# Designing a minibinder for tellurite resistance protein

The target is tellurite resistance protein from Gammaproteobacteria.

Target sequence: MGNTIYSFDWVLMFLEAKTIPGLIANMQRCTKPGGYNLIVAAMDTADYPCTVGFPFAFKEGELRRYYEGWEMVKYNEDVGELHRTDANGNRIKLRFATMLARKK

Starting binder: NALRFKIEFSSPEQEIKVAIKMFEPTSKMVRENADESQELFEKLKKENPDASNQEVAYMLQIAQMKEMQKIMQRVLEDQ

Co-folded model of the target and the binder:
């Protein structure tokens, strides 16, 4: 006996940056208490600047801050590696924010 | 814009367990396919010149739904 709604989003980096705060707020509002949000998106950080040209990328800690009132079940900003290479033949690296949060 | 999965669980313990198990495979899918996703996004935008970025991003999510469903199915089978 249980109906769990998981809300997943993995396309935020393709959206206009100005729309992101409203989209996250709407996602949070539409989630039932006890429901989960799972978000994965590219980041632009000092140690791994995003050179790929995504319209939006989270800054360090930014996604975590959006979810301060939620139970943060799991979170990282681990480095990912693209198949695309830079001018020196090295695969491009950037961080990705991955977050699983539960609404109280 | 966000995709919803409605899954029935027999207990709250199973609910959190599945959610935690979804964390890494979902992250891996996005990280490993980010440049291909960008290519597909640009193709969809070219094919739909009057669509907003938000509409095209939704099309991208739909196009990747089969992969997300496979991930969820594997997680459910591993319980």
């Amino acid at each position: 006996m249980g109906n769990t709604i998981y809300s997943f989003d993995w396309v935020l980096m393709f959206l206009e940056a100005k729309t992101i705060p409203g989209l996250i707020a709407n996602m949070q509002r539409c989630t039932k208490p006890g429901g989960y949000n799972l978000i994965v998106a590219a980041m632009d950080t000092a140690d791994y600047p995003c050179t790929v040209g995504f319209p939006f990328a989270f800054k360090e800690g930014e996604l975590r801050r959006y979810y301060e009132g939620w139970e943060m079940v799991k979170y990282n900003e681990d480095v990912g590696e693209l198949h695309r290479t830079d001018a020196n033949g090295n695969r491009i690296k950037l961080r990705f924010a991955t977050m699983l949060a539960r609404k109280k | 814009n966000a995709l919803r999965f409605k899954i029935e669980f027999s207990s709250p313990e199973q609910e959190i367990k599945v959610a935690i198990k979804m964390f890494e495979p979902t992250s891996k899918m996005v990280r490993e396919n980010a440049d291909e996703s960008q290519e597909l996004f640009e193709k969809l935008k070219k094919e739909n010149p009057d669509a907003s970025n938000q509409e095209v991003a939704y099309m991208l999510q739909i196009a990747q739904m089969k992969e997300m469903q496979k991930i969820m199915q594997r997680v459910l089978e591993d319980q």

All structures and outcomes here come from computation, not from experiment.

## Step 1

Q: Do F5L, F9L and A34G strengthen the binder's hold on the target?

A: No, predicted binding gets much weaker. On the binder's strand, F5 pairs backbones with target Y6 and lies against Y6 and F8, while F9 also meets Y6. The leucines lose these contacts, and helical G34 loses target F96. Smaller side chains probably leave this aromatic surface poorly covered.

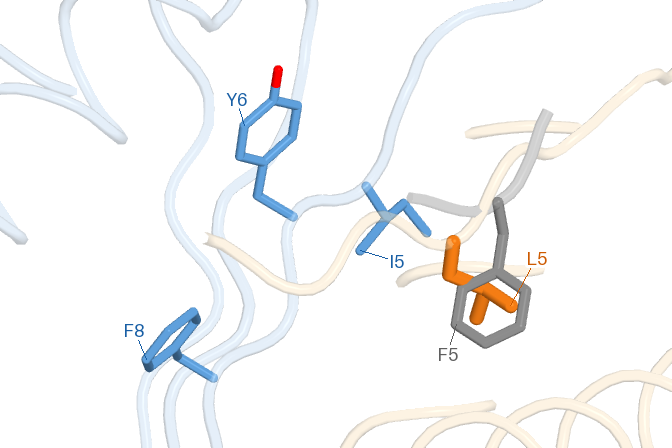
F5L near target I5, Y6 and F8, with the old side chain gray, the new one orange and target residues blue. Only one of the repeated predictions is pictured each time, with dashes for its possible hydrogen bonds; only those that persist from model to model count as bonds in the text.

## Step 2

Q: Do R4I, E32L and Q64Y improve on the template, the best design so far?

A: No, they are a large predicted setback, with no reliable placement on the target. Binder R4 and E32 only graze the target, whereas Q64, on the second helix, hydrogen-bonds to target W10. Tyrosine may be too bulky there, but the swaps cannot be separated.

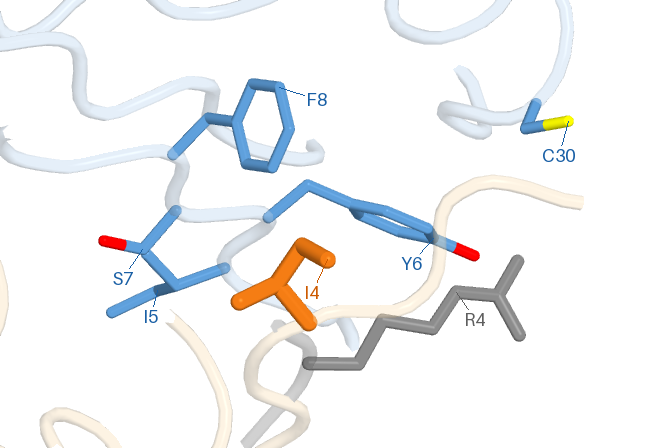
R4I near target I5, Y6, S7, F8 and C30.

## Step 3

Q: Up, down or flat: binding after L3M, M22E and L60M?

A: Far down in the prediction, and the docking is uncertain. In the template, binder L3 touches target W10, M22 touches target F8, and L60 touches target V11 and F14. Placing a charged glutamate beside the F8 ring is a plausible cost.

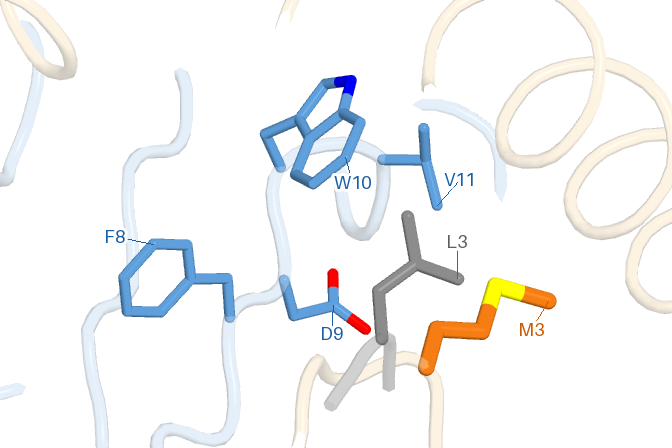
L3M, overlaid on the earlier design's pose, near target F8, D9, W10 and V11.

## Step 4

Q: Is binding impaired by R4L, A19V and T26W?

A: No, predicted binding is preserved, though the template stays. On the first helix, W26 reaches beyond target L38 to F8, W10, I39 and V40. Binder L4 settles against target I5 and S7. However, binder V19 loses target Y36, and M22 loses target F8, so gains and losses may cancel.

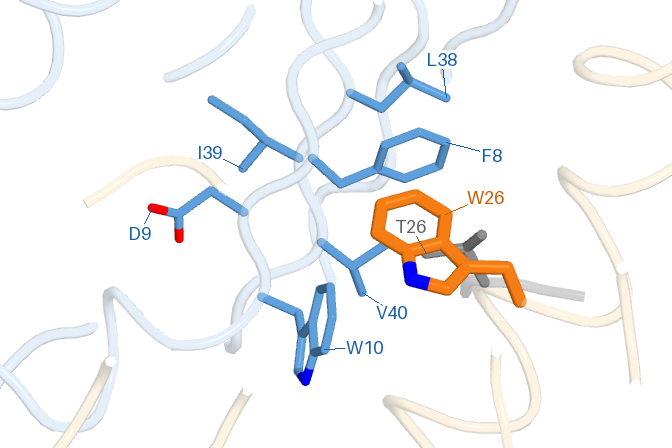
T26W near target F8, D9, W10, L38, I39 and V40.

## Step 5

Q: Which binds more strongly, the template or the variant with F9W, E32D and Q64L?

A: The template, by prediction. Binder W9 trades target Y6 for the target's N-terminal residues, hydrogen-bonding to G2 and T4. Binder L64 touches target W10 but cannot keep glutamine's hydrogen bond, and D32 remains peripheral. The losses at Y6 and W10 may outweigh the gains.

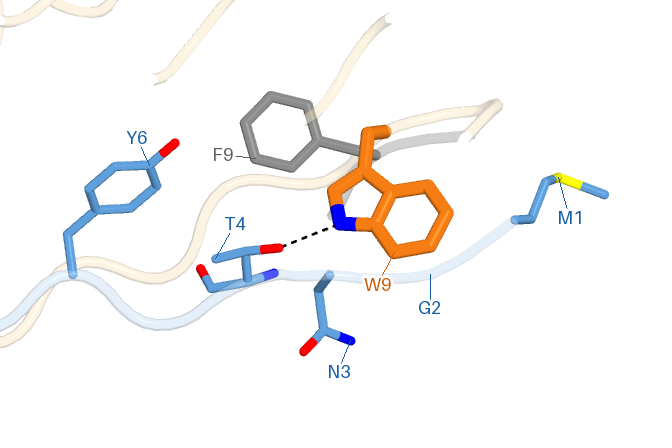
F9W near target M1, G2, N3, T4 and Y6.

## Step 6

Q: Do L3Q, I7V and T26V tighten the binder's grip?

A: Yes, predicted binding strengthens, and this becomes the template. Unlike I7, binder V7 pairs backbones with target T4 and touches Y6. Binder Q3 keeps leucine's contacts, V26 offers target L38 a fully nonpolar neighbor, and E15 gains a salt bridge to target R102. Longer strand pairing may help, though no swap is tested alone.

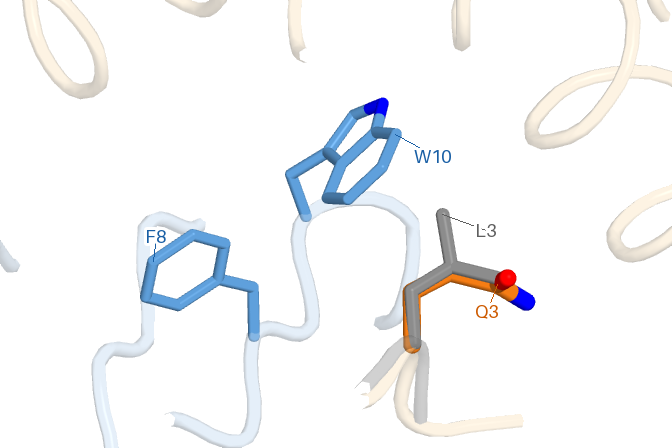
L3Q near target F8 and W10.

## Step 7

Q: Is the variant with F23E, R31H and Q61W an improvement?

A: No, it is predicted to be far worse and finds no dependable pose. Binder F23 normally lies across target strand residues K74 to N76 and T98 to L100, where glutamate would probably bury a charge. Binder R31's contact with target F96 and Q61's with target W10 and V11 may also suffer.

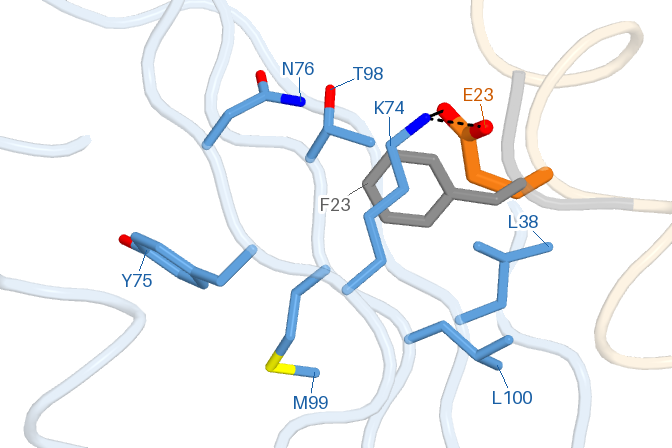
F23E near target L38, K74, Y75, N76, T98, M99 and L100.

## Step 8

Q: Does binding go up, down or nowhere after F9W, E15M and V30F?

A: Sharply down, as modelled. Binder M15 gives up glutamate's hydrogen bond to target T4 and salt bridge to R102. Binder W9 shifts from target T4 to I5, and F30 adds target M13 and F96. The extra nonpolar contact apparently fails to replace those polar links.

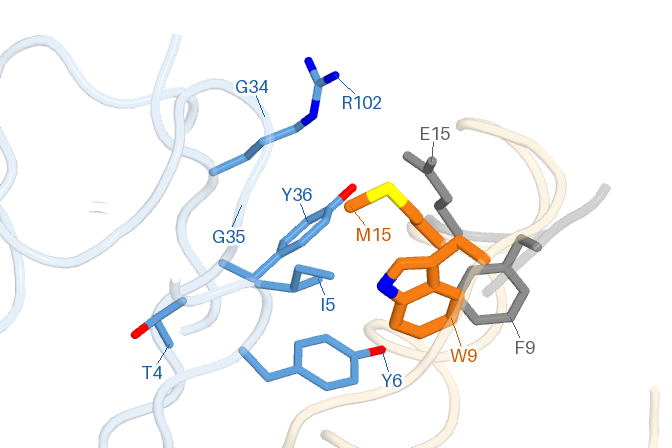
E15M and F9W near target T4, I5, Y6, Y36 and R102.

## Step 9

Q: Is binding impaired by I20K, M22L and D35E?

A: Not at all; predicted binding is enhanced, making this the template. Binder E35 keeps aspartate's hydrogen bonds to the loop backbone at target H83 and R84 and adds a salt bridge to R84, plausibly through its longer reach. Binder K20 adds target K74 to V73, and L22 moves from target F8 to Y6. Any of these could contribute.

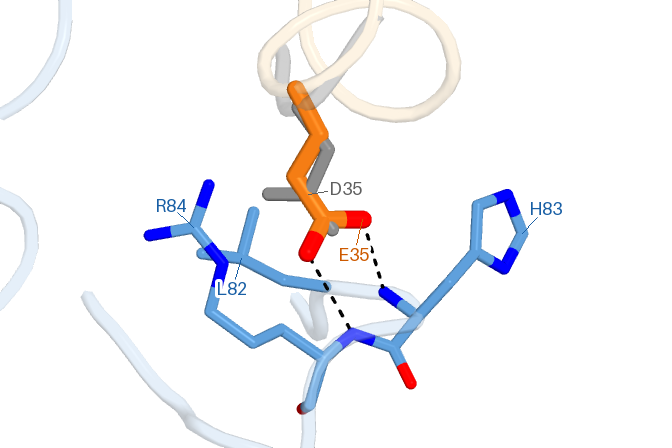
D35E near target L82, H83 and R84.

## Step 10

Q: How does the variant with R4T, N53S and Q61K rank against the template?

A: They look equivalent in predicted binding, so the template stays. Binder T4 keeps target I5 and adds S7, while S53 remains at the fringe. Binder K61 lies against target W10 and V11 as glutamine does, suggesting that either long side chain serves.

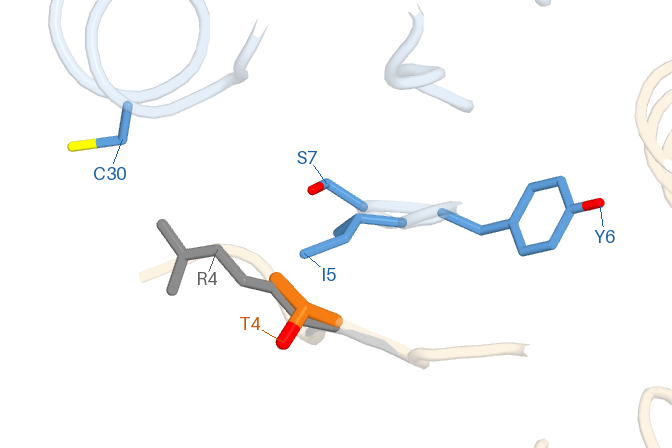
R4T near target I5, Y6, S7 and C30.

## Step 11

Q: Do E24D, S27A and N53S strengthen binding?

A: No, predicted binding stays roughly where it is, and the template is kept. Binder A27 still touches target T98 without serine's hydrogen bond, so that bond seems dispensable. Binder D24 and S53 only brush the target.

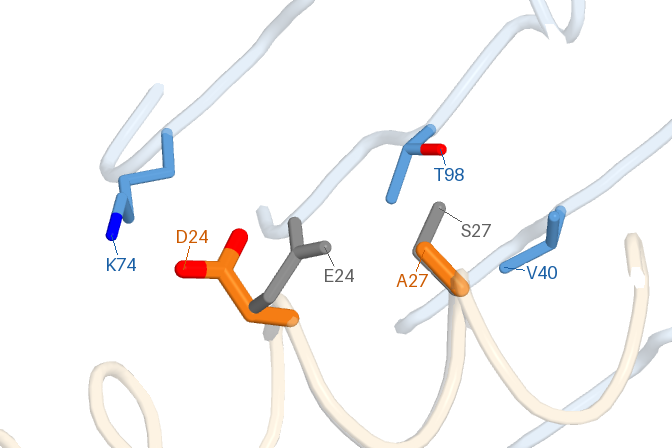
S27A and E24D near target V40, K74 and T98.

## Step 12

Q: Do K20W, S37M and N53K improve on the template?

A: No, they are a predicted step backward. Binder W20 keeps target V73 and K74, M37 adds target W10 to F14, and K53 forms a salt bridge with target E16. Meanwhile binder A19 loses target Y6, and E35 loses some contact with target H83. These mixed changes do not clearly explain the decline.

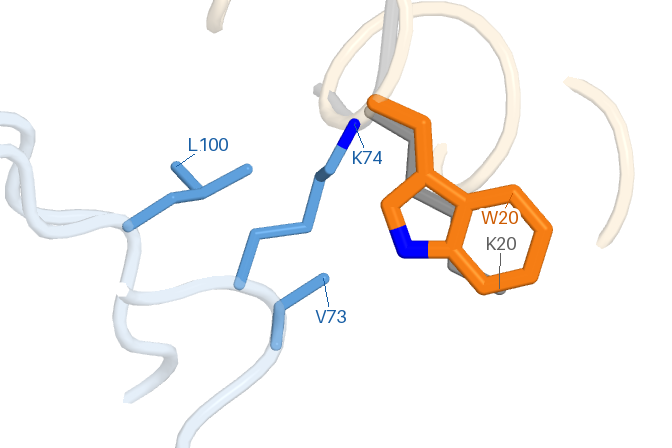
K20W near target V73, K74 and L100.

## Step 13

Q: Up, down or flat: binding after N1A, E32Y and Q38E?

A: Down, according to the prediction. Binder Q38 hydrogen-bonds to target R84 while resting against F14 and F54. Glutamate makes a salt bridge to R84 but loses both rings, which may prefer a neutral neighbor. Binder positions 1 and 32 stay marginal.

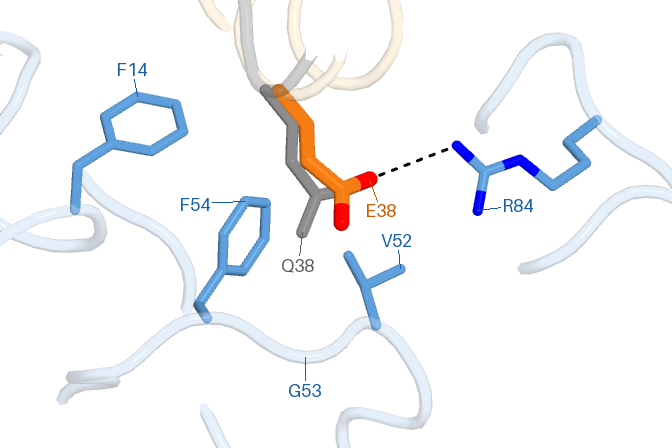
Q38E near target F14, F54 and R84.

## Step 14

Q: Is binding impaired by V18I, A57F and Q64T?

A: Yes, predicted binding is badly impaired. Binder F57 adds target L15 to V11, but I18 slips from target Y6, and the shorter T64 loses the hydrogen bond to target W10. Binder F23 also loses target Y75 and N76, so added bulk may be shifting the helices.

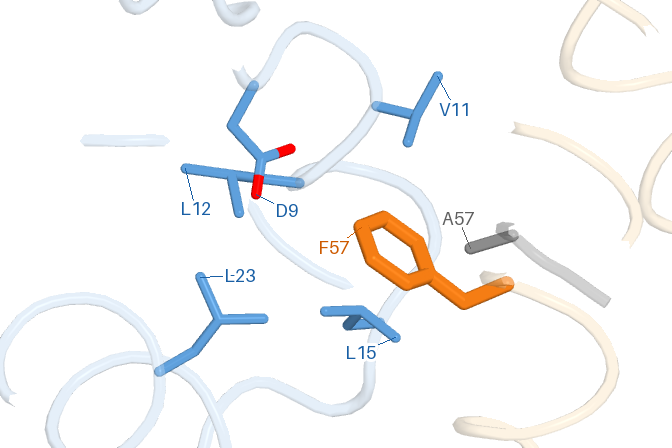
A57F near target D9, V11, L12, L15 and L23.

## Step 15

Q: Which holds the target better, the template or the variant with E8I, E15M and M72E?

A: The template, by a wide predicted margin. Binder M15 again forfeits the polar links to target T4 and R102, and E72 abandons target F8, probably a poor partner for a charge. Binder I8 gains target I5, but F5 loses its backbone pairing with target Y6.

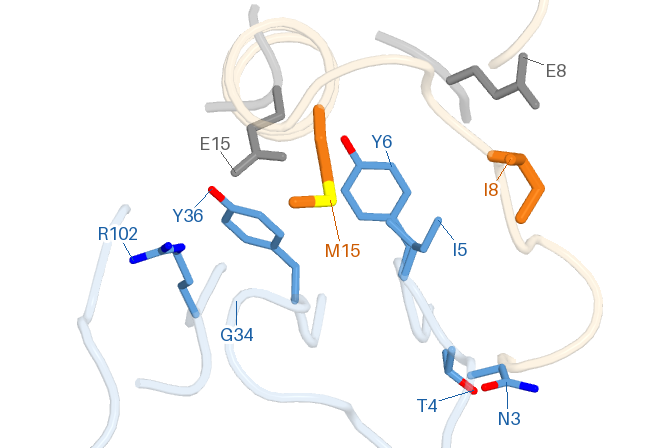
E15M and E8I near target N3, T4, I5, Y6, Y36 and R102.

## Step 16

Q: Do V7I, F9V and F23N strengthen the binder's hold?

A: No, predicted binding is far weaker, with no trustworthy docking. In the template, binder V7 and F9 pair with the target's N-terminal strand region and touch its Y6. Valine removes F9's ring, and the small, polar N23 probably cannot cover the patch around target L100.

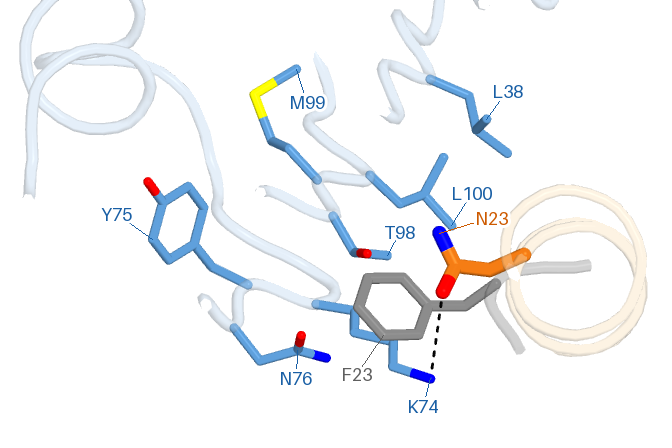
F23N near target L38, K74, Y75, N76, T98, M99 and L100.

## What the target wants

The best design comes from step 9 and carries L3Q, I7V, T26V, I20K, M22L and D35E. Its modelled interface is confident, and it is predicted to bind better than the start.

Final binder: NAQRFKVEFSSPEQEIKVAKKLFEPVSKMVRENAEESQELFEKLKKENPDASNQEVAYMLQIAQMKEMQKIMQRVLEDQ

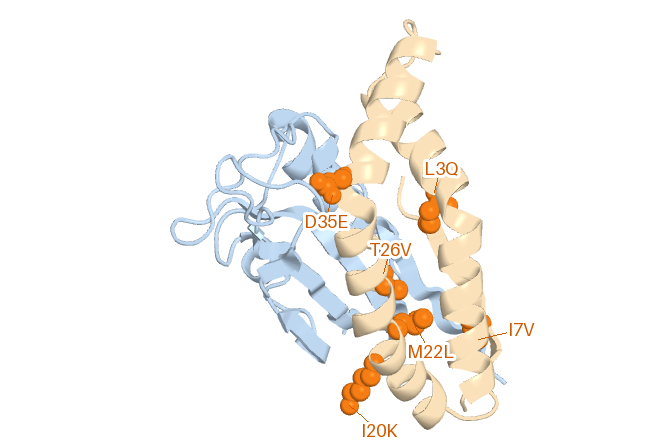
The final complex, with the target pale blue, the binder pale orange and side chains that differ from the start as orange spheres.

The predictions favor a binder strand that pairs with target G2, T4, Y6 and F8, using valine at 7 and phenylalanine at 5 and 9. On the first helix, they favor F23 over the patch around target L100, with compact nonpolar residues at 18, 19, 26 and 30. The favored polar links are binder E15 to target R102, E35 and neutral Q38 to target R84, and Q64 to target W10. Binder positions 4, 24, 27, 53 and 61 tolerate some change.

The predictions argue against new charges at binder 22, 23, 38 and 72, and against replacing F9, E15 or Q64. Extra bulk or a new salt bridge is no guarantee of a predicted gain. Because swaps always come in groups, these preferences remain inferences.